Q: An asparagine sits in a loop of the target, the UPF0235 protein Mmc1_3654 from Magnetococcus marinus, facing the sheet of an 82-residue minibinder.

The target reads: MGQPSWQGDTLHLTIRVQPKAAQERVMGWQGEQLKVALNAPPVDGAANKALCHFLAKQLGIAKGQVTLVRGEKSREKQLVIQGISPSIWQQFLERHGV

The starting binder reads: MDERLRKLLELAEKVYRVFEEHGYEPKIYVDEEDGIVWVFAVNEDDDLALENFEYRGENGLKISYSFVPEEVREAIERELAQ

Computed backbone of the complex, before any changes:
């Protein structure tokens, strides 16, 4: 499943991506998956890079702390985010109205 | 080639060159179905920069960008104003 789960300071989750957006934004929850719009062309790799870059910037962490584990060619991206706390994650969600 | 799309490509080529001058390796993508032209660029540090161009209706050129540093944005704006 894609529910967010924690292992220490590491978050595991699935994010659902919508490319071809005019700007990056957190769109809300679809079930237990966070839906994110990305300003990226609809080609392999661009959305993946934009997603990781967006999340790292919004969480105040390095790009290498966000890893795409599965879903390189899927709109459902399985991610691992290292070196964050539940409070940082919650602040991110609140900042984006989710 | 559609004249609107050709004009978008001319703008994209200018952005392409500005990205190159600032250490990026840009690529241009054309979405003919939606009439959007993208410039997607990454530098040696794996920093991303994106610009796109589309026409909205008959009169509106819409320019959107993400992750573009302020200095690069300013250079693009100067180039596009010519």
């Amino acid at each position: 499943m894609g529910q967010p789960s924690w292992q220490g300071d590491t978050l595991h989750l699935t994010i659902r991506v919508q490319p071809k957006a005019a700007q990056e934004r957190v769109m809300g929850w679809q079930g237990e998956q966070l839906k994110v719009a990305l300003n990226a062309p609809p080609v392999d790799g661009a959305a993946n890079k934009a997603l990781c870059h967006f999340l790292a910037k919004q969480l105040g962490i390095a790009k290498g702390q966000v890893t795409l584990v599965r879903g390189e060619k899927s709109r459902e991206k399985q991610l691992v985010i290292q070196g964050i706390s539940p409070s940082i994650w919650q602040q991110f969600l609140e900042r984006h109205g989710v | 080639m559609d004249e609107r799309l050709r004009k978008l490509l001319e703008l994209a080529e200018k952005v392409y060159r500005v990205f190159e001058e600032h250490g990026y390796e840009p690529k241009i993508y054309v979405d003919e179905e939606d009439g959007i032209v993208w410039v997607f660029a990454v530098n040696e540090d794996d920093d991303l920069a994106l610009e796109n161009f589309e026409y909205r209706g008959e009169n509106g050129l819409k320019i959107s960008y993400s992750f573009v540093p302020e200095e690069v944005r300013e250079a693009i704006e100067r180039e596009l104003a010519q």

What are the answers based on?

A: Every verdict on binding, like every structure, is computed rather than measured. Each candidate is compared with the template, the best design so far.

Q: Binder Ser66, on strand 4, hydrogen-bonds to that asparagine, Asn39, and to target Glu24. Is S66H a gain, a loss or neutral for binding?

A: A predicted loss. Histidine keeps both partners and packs against them, so its bulk may simply fit less comfortably.

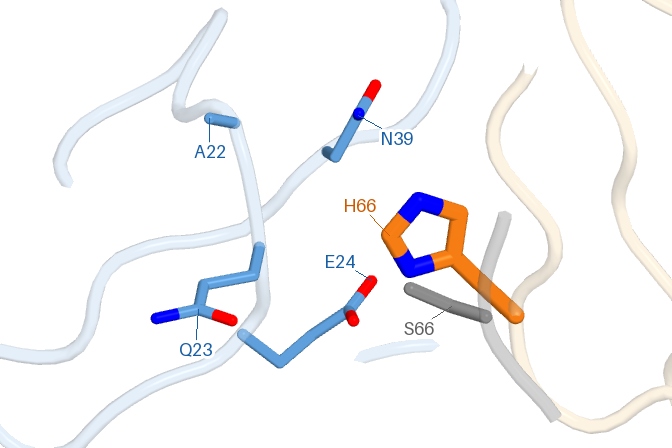
S66H near target Glu24 and Asn39, with the old side chain gray, the new one orange and target residues blue. Throughout, dashed lines are the polar contacts of just the one model drawn; the text goes by what most predictions agree on, which may be fewer bonds.

Q: Binder Tyr29, on strand 1, rests against target Pro41 and Val43, while Leu50, on strand 3, grazes target Asn39. Does Y29L+L50H make the binder less effective?

A: Yes, far less, by prediction. No reliable pose emerges, and neither substitution can be blamed alone.

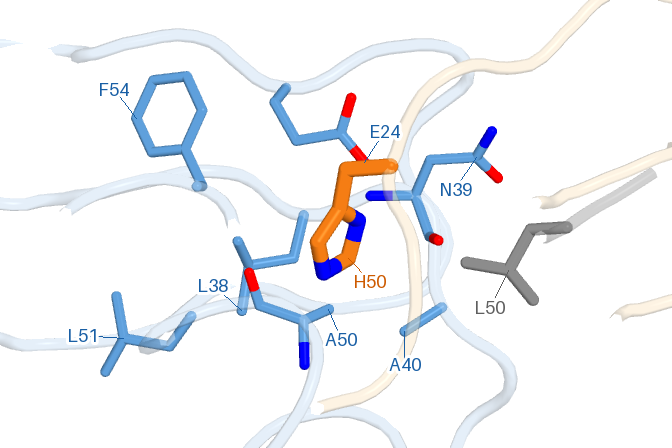
L50H overlaid on the template's pose, near target Asn39, Ala50 and Phe54.

Q: If Y29N+L50Y, replacing the same two residues, were built, would it beat the template?

A: Probably not; it is expected to fall far short. Its placement is uncertain, so contacts cannot explain why.

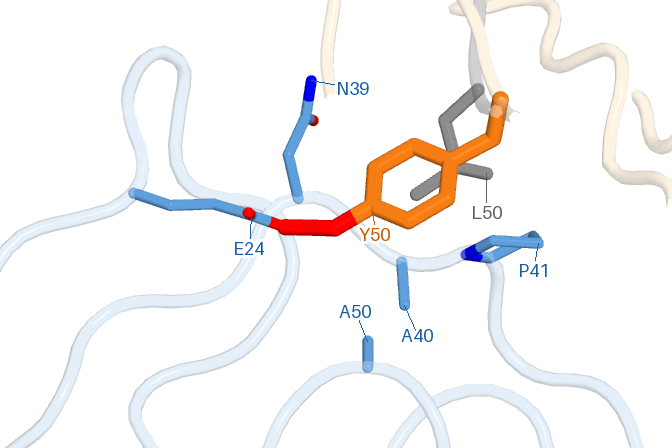
L50Y near target Asn39, Ala40 and Pro41.

Q: Binder Phe67, in a loop, lies against target Glu24, Ala50, His53 and Phe54. Is F67S likely to harm binding?

A: Yes, the predicted harm is large. The binder finds no dependable pose, plausibly because a small, polar serine cannot cover the target's aromatic patch.

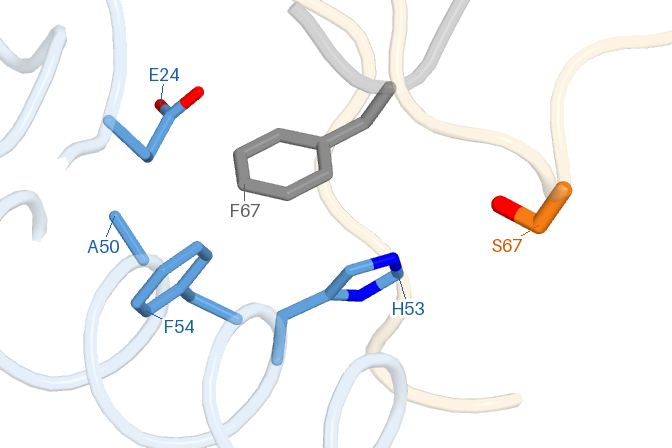
F67S overlaid on the template's pose, near target Glu24, His53 and Phe54.

Q: Binder Leu50 only brushes target Asn39. How would you label L50I: gain, loss or neutral?

A: A computed gain, making this the template. Ile50 packs against target Asn39, and new contacts join binder Trp38, Phe40 and Asp46 to target Pro42, Lys49 and Lys63, respectively. Beta-branched residues suit strands, which may help seat the sheet.

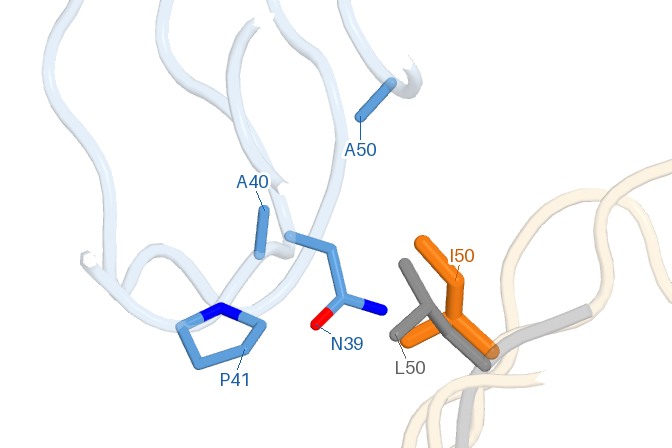
L50I beside target Asn39, Ala40 and Pro41.

Q: Binder Tyr29 covers target Pro41 and Val43, and Lys62, on strand 4, skims target Ala22. Does Y29I+K62M weaken binding?

A: No, it is modelled as about equally effective, so the template stays. Ile29 keeps both partners, while Met62 makes no lasting contact. Nonpolar packing may be enough at position 29.

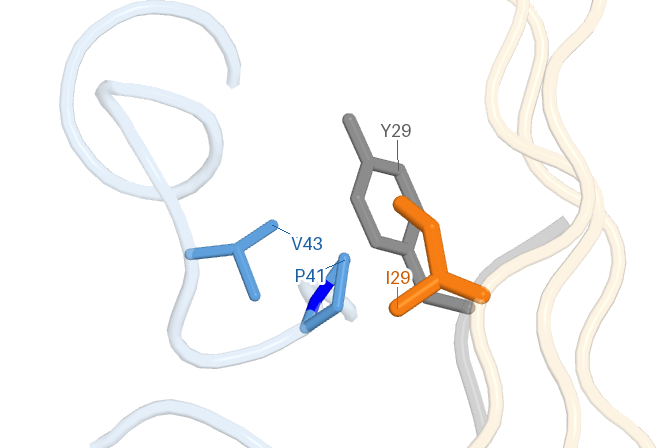
Y29I beside target Pro41 and Val43.

Q: Binder Phe67 now touches target Glu24, His53 and Phe54. Would an F67I candidate outdo the template?

A: Probably not; it is predicted to trail badly, with no trustworthy pose. Since serine also fails, the site seems to want a broad aromatic ring, beyond mere hydrophobicity.

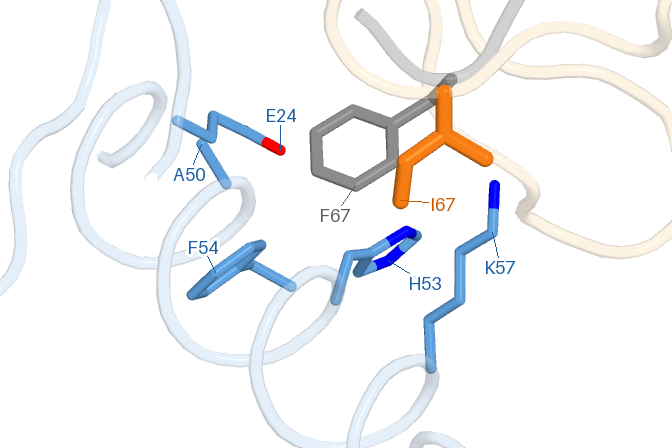
F67I near target Glu24, His53 and Phe54.

Q: Binder Asn52, on strand 3, hydrogen-bonds to target Asn39. Is N52Q likely to be harmful?

A: No, it is predicted to help, and it joins the template. Gln52 keeps that bond and adds one to the backbone of target Ala21, probably thanks to its extra methylene. Binder Phe67 also reaches target Lys57, while binder Trp38 leaves target Pro42.

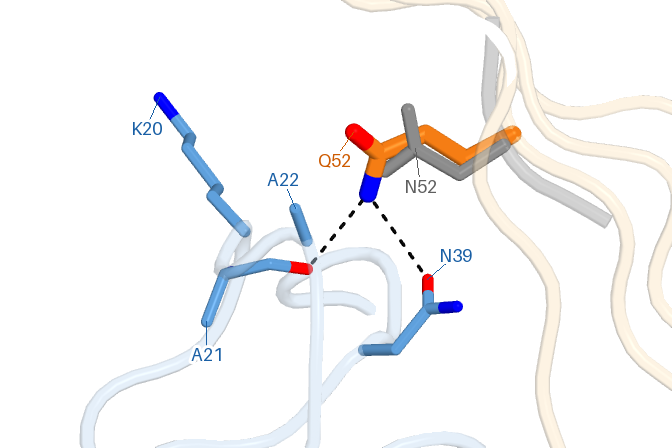
N52Q beside target Ala21 and Asn39.

Q: Binder Ser64, on strand 4, sits against target Ala22. Is S64L a gain, a loss or neutral?

A: A large predicted loss. Leu64 has no stable contact. Binder Tyr65 meets target Asn39, but binder Asp34, Ile50 and Gln52 lose their respective links to target Lys20, Asn39 and Ala21. Leucine's bulk may shift the sheet.

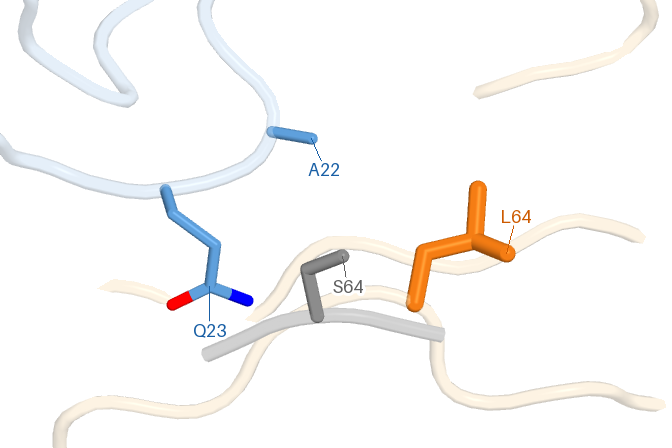
S64L near target Ala22 and Gln23.

Q: Binder Glu51, on strand 3, and Ile76, on helix 2, have no persistent target contact. Does E51V+I76V make the binder less effective?

A: No, more effective by prediction, and both substitutions carry forward. Neither valine steadily touches the target, and binder Phe67 loses target Lys57, so contacts don't explain the gain. Valine's preference for strands might contribute, but the two effects cannot be separated.

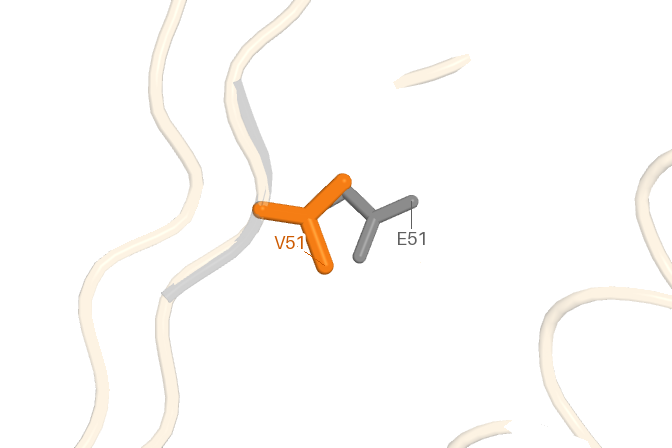
E51V, with no target residue close enough to draw.

Q: Binder Ile36, on strand 2, just reaches target Lys20. If built, would I36S beat the template?

A: Probably not; its computed binding is far weaker. Ser36 has no regular target partner. Binder Trp38 trades its hydrogen bond to target Asn39 for packing, Ile50 slides from target Asn39 to Ala40, and binder Phe40 leaves target Lys49. Isoleucine may brace the strand carrying Trp38.

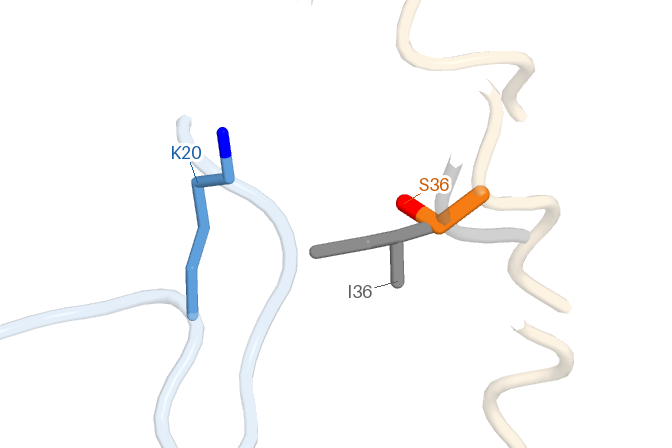
I36S near target Lys20.

Q: Binder Trp38 lies against target Lys20, Ala40 and Pro41 and hydrogen-bonds to Asn39. Is W38Y likely to hurt?

A: Yes, severely, the prediction says. Tyrosine retains only target Ala40 and Pro41, and binder Phe40 loses target Lys49. The smaller ring probably cannot match the indole's span and hydrogen-bond geometry.

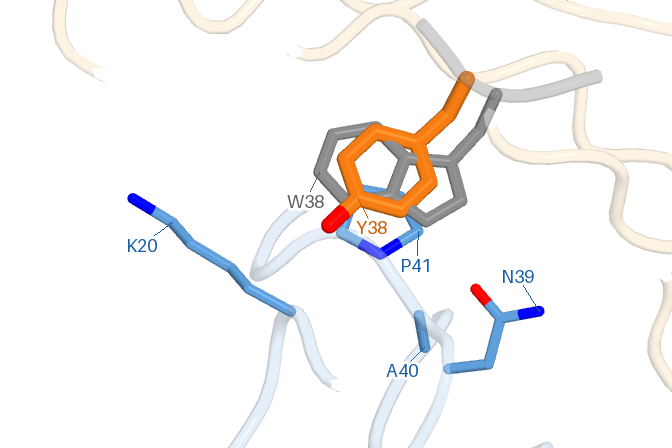
W38Y near target Lys20, Asn39, Ala40 and Pro41.

Q: Binder Leu48, on strand 3, nestles against target Lys49, Ala50 and His53. Changing it along with that tryptophan gives W38Y+L48S: gain, loss or neutral?

A: A large computed loss. Tyr38 again holds only target Ala40 and Pro41, and Ser48 only Lys49. W38Y is very damaging alone, so serine's share is unclear.

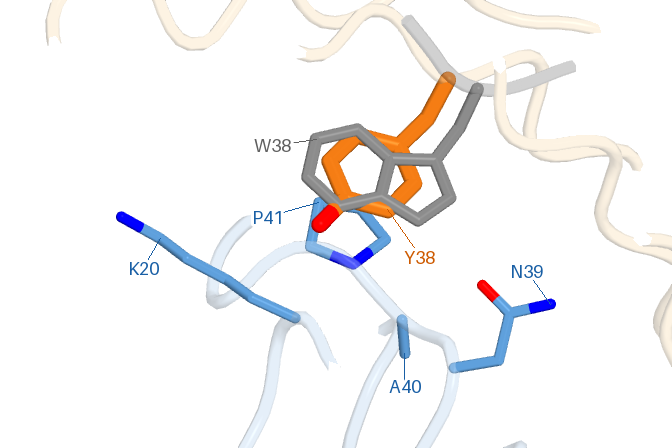
W38Y in the paired candidate, near target Lys20, Asn39 and Pro41.

Q: Does W38D, replacing the ring that spans target Lys20 and Pro41, reduce the binder's effectiveness?

A: Yes, predicted binding drops steeply, and no clear pose remains. Aspartate could in principle pair with lysine, but apparently cannot make up for the lost packing surface.

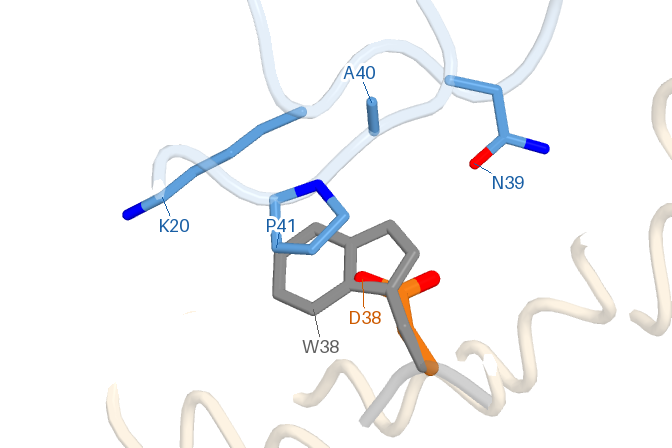
W38D near target Lys20, Asn39 and Pro41.

Q: Binder Asp31, on strand 1, forms a salt bridge with target Lys20, which binder Trp38 also touches. Would D31Y+W38S surpass the template?

A: Probably not; it is expected to lag far behind. Its pose is unresolved. Losing tryptophan could suffice, judging by the other replacements, though neither substitution is isolated here.

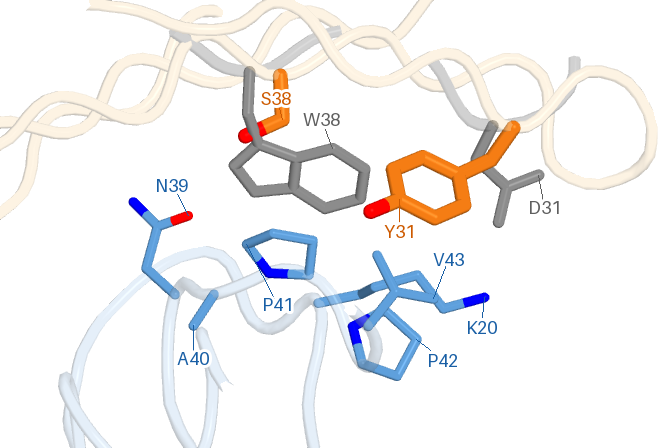
D31Y+W38S near target Lys20, Asn39, Pro41 and Pro42.

Q: Is D31W, replacing that same salt-bridging aspartate, likely to be harmful?

A: No, it is predicted to be neutral, and the template stands. Trp31 leans on target Lys20 and Pro42, perhaps repaying the lost charge pair with packing.

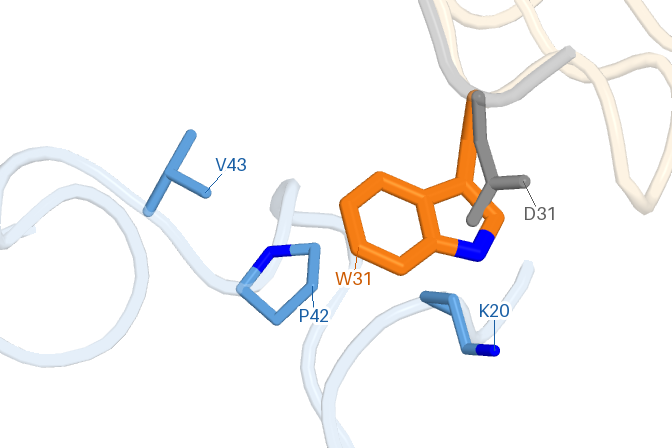
D31W near target Lys20, Pro42 and Val43.

Q: Binder Leu48 contacts target Lys49, Ala50 and His53, and binder Ser64 contacts target Ala22. What label does L48F+S64N get?

A: A predicted loss. Phe48 adds target Ala46 and a backbone hydrogen bond to His53, and Asn64 keeps Ala22, but binder Phe40 moves from target Lys49 to Pro41. Either larger side chain might displace the sheet, despite the added contacts.

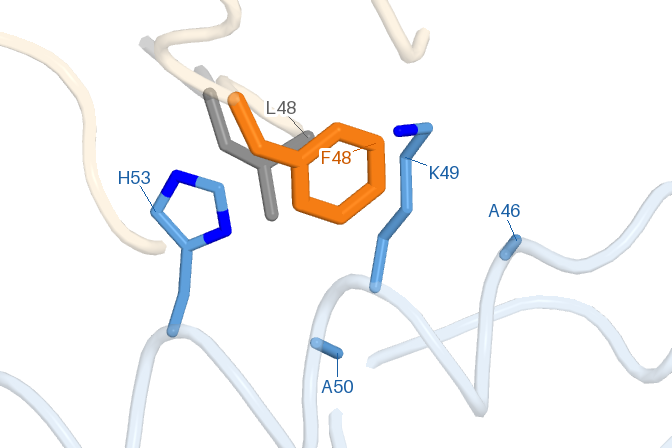
L48F beside target Ala46, Lys49, Ala50 and His53.

Q: Next to Leu48, binder Asp47 forms a salt bridge with target Lys63. Does D47E+L48P make the binder less effective?

A: No, modelled binding is about equal, and the pair is not adopted. Both new residues rest on target His53. Binder Asp46 loses its backbone bonds to target His53 and Lys63 but packs against Lys49, so the changes may offset each other.

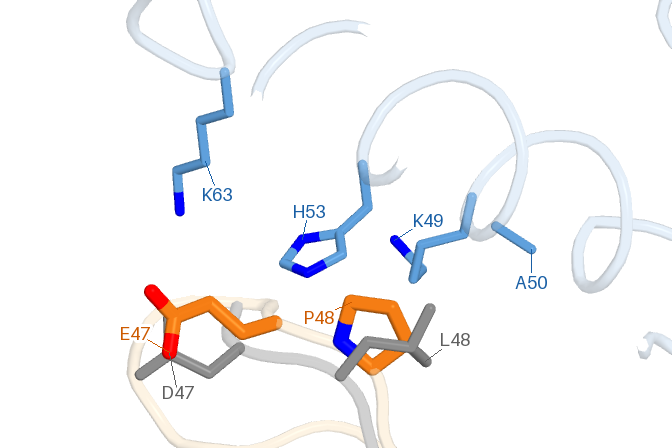
D47E+L48P near target Lys49, His53 and Lys63.

Q: Which design comes out best?

A: The one carrying L50I+E51V+N52Q+I76V, predicted to bind far better than the start, with a confidently modelled interface.

Its sequence is: MDERLRKLLELAEKVYRVFEEHGYEPKIYVDEEDGIVWVFAVNEDDDLAIVQFEYRGENGLKISYSFVPEEVREAVERELAQ

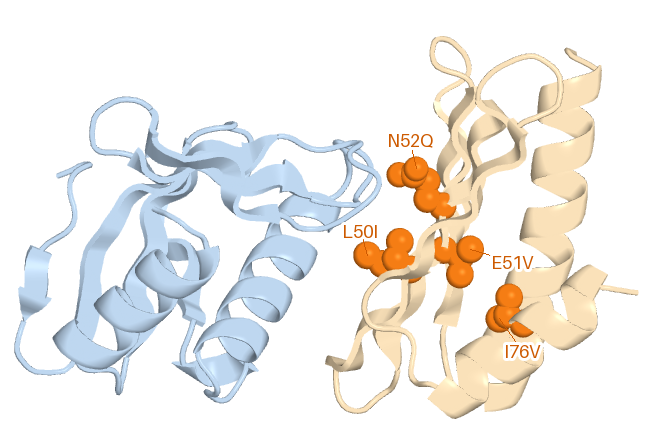
The final complex, with the target pale blue, the binder pale orange and side chains that differ from the start as orange spheres.

Q: What does this target want from a binder?

A: The predictions favor two aromatic anchors: Trp38 across target Lys20 and the Asn39 to Pro41 loop, and Phe67 against target Glu24, His53 and Phe54. Around target Asn39, they favor binder Ile50 for packing, a small Ser66 for hydrogen bonding, and Gln52, long enough to reach the target's Ala21 backbone too.

Binder aspartates 31, 34, 46 and 47 meet target Lys20, Lys49 and Lys63, although the bridges from 31 and 47 appear replaceable. Binder positions 29 and 48 supply nonpolar packing with some latitude. Ile36 and the Val51 and Val76 pair are favored despite little direct contact.

The predictions argue against shrinking either anchor, putting serine at binder position 36, or placing bulky side chains at 64 and 66.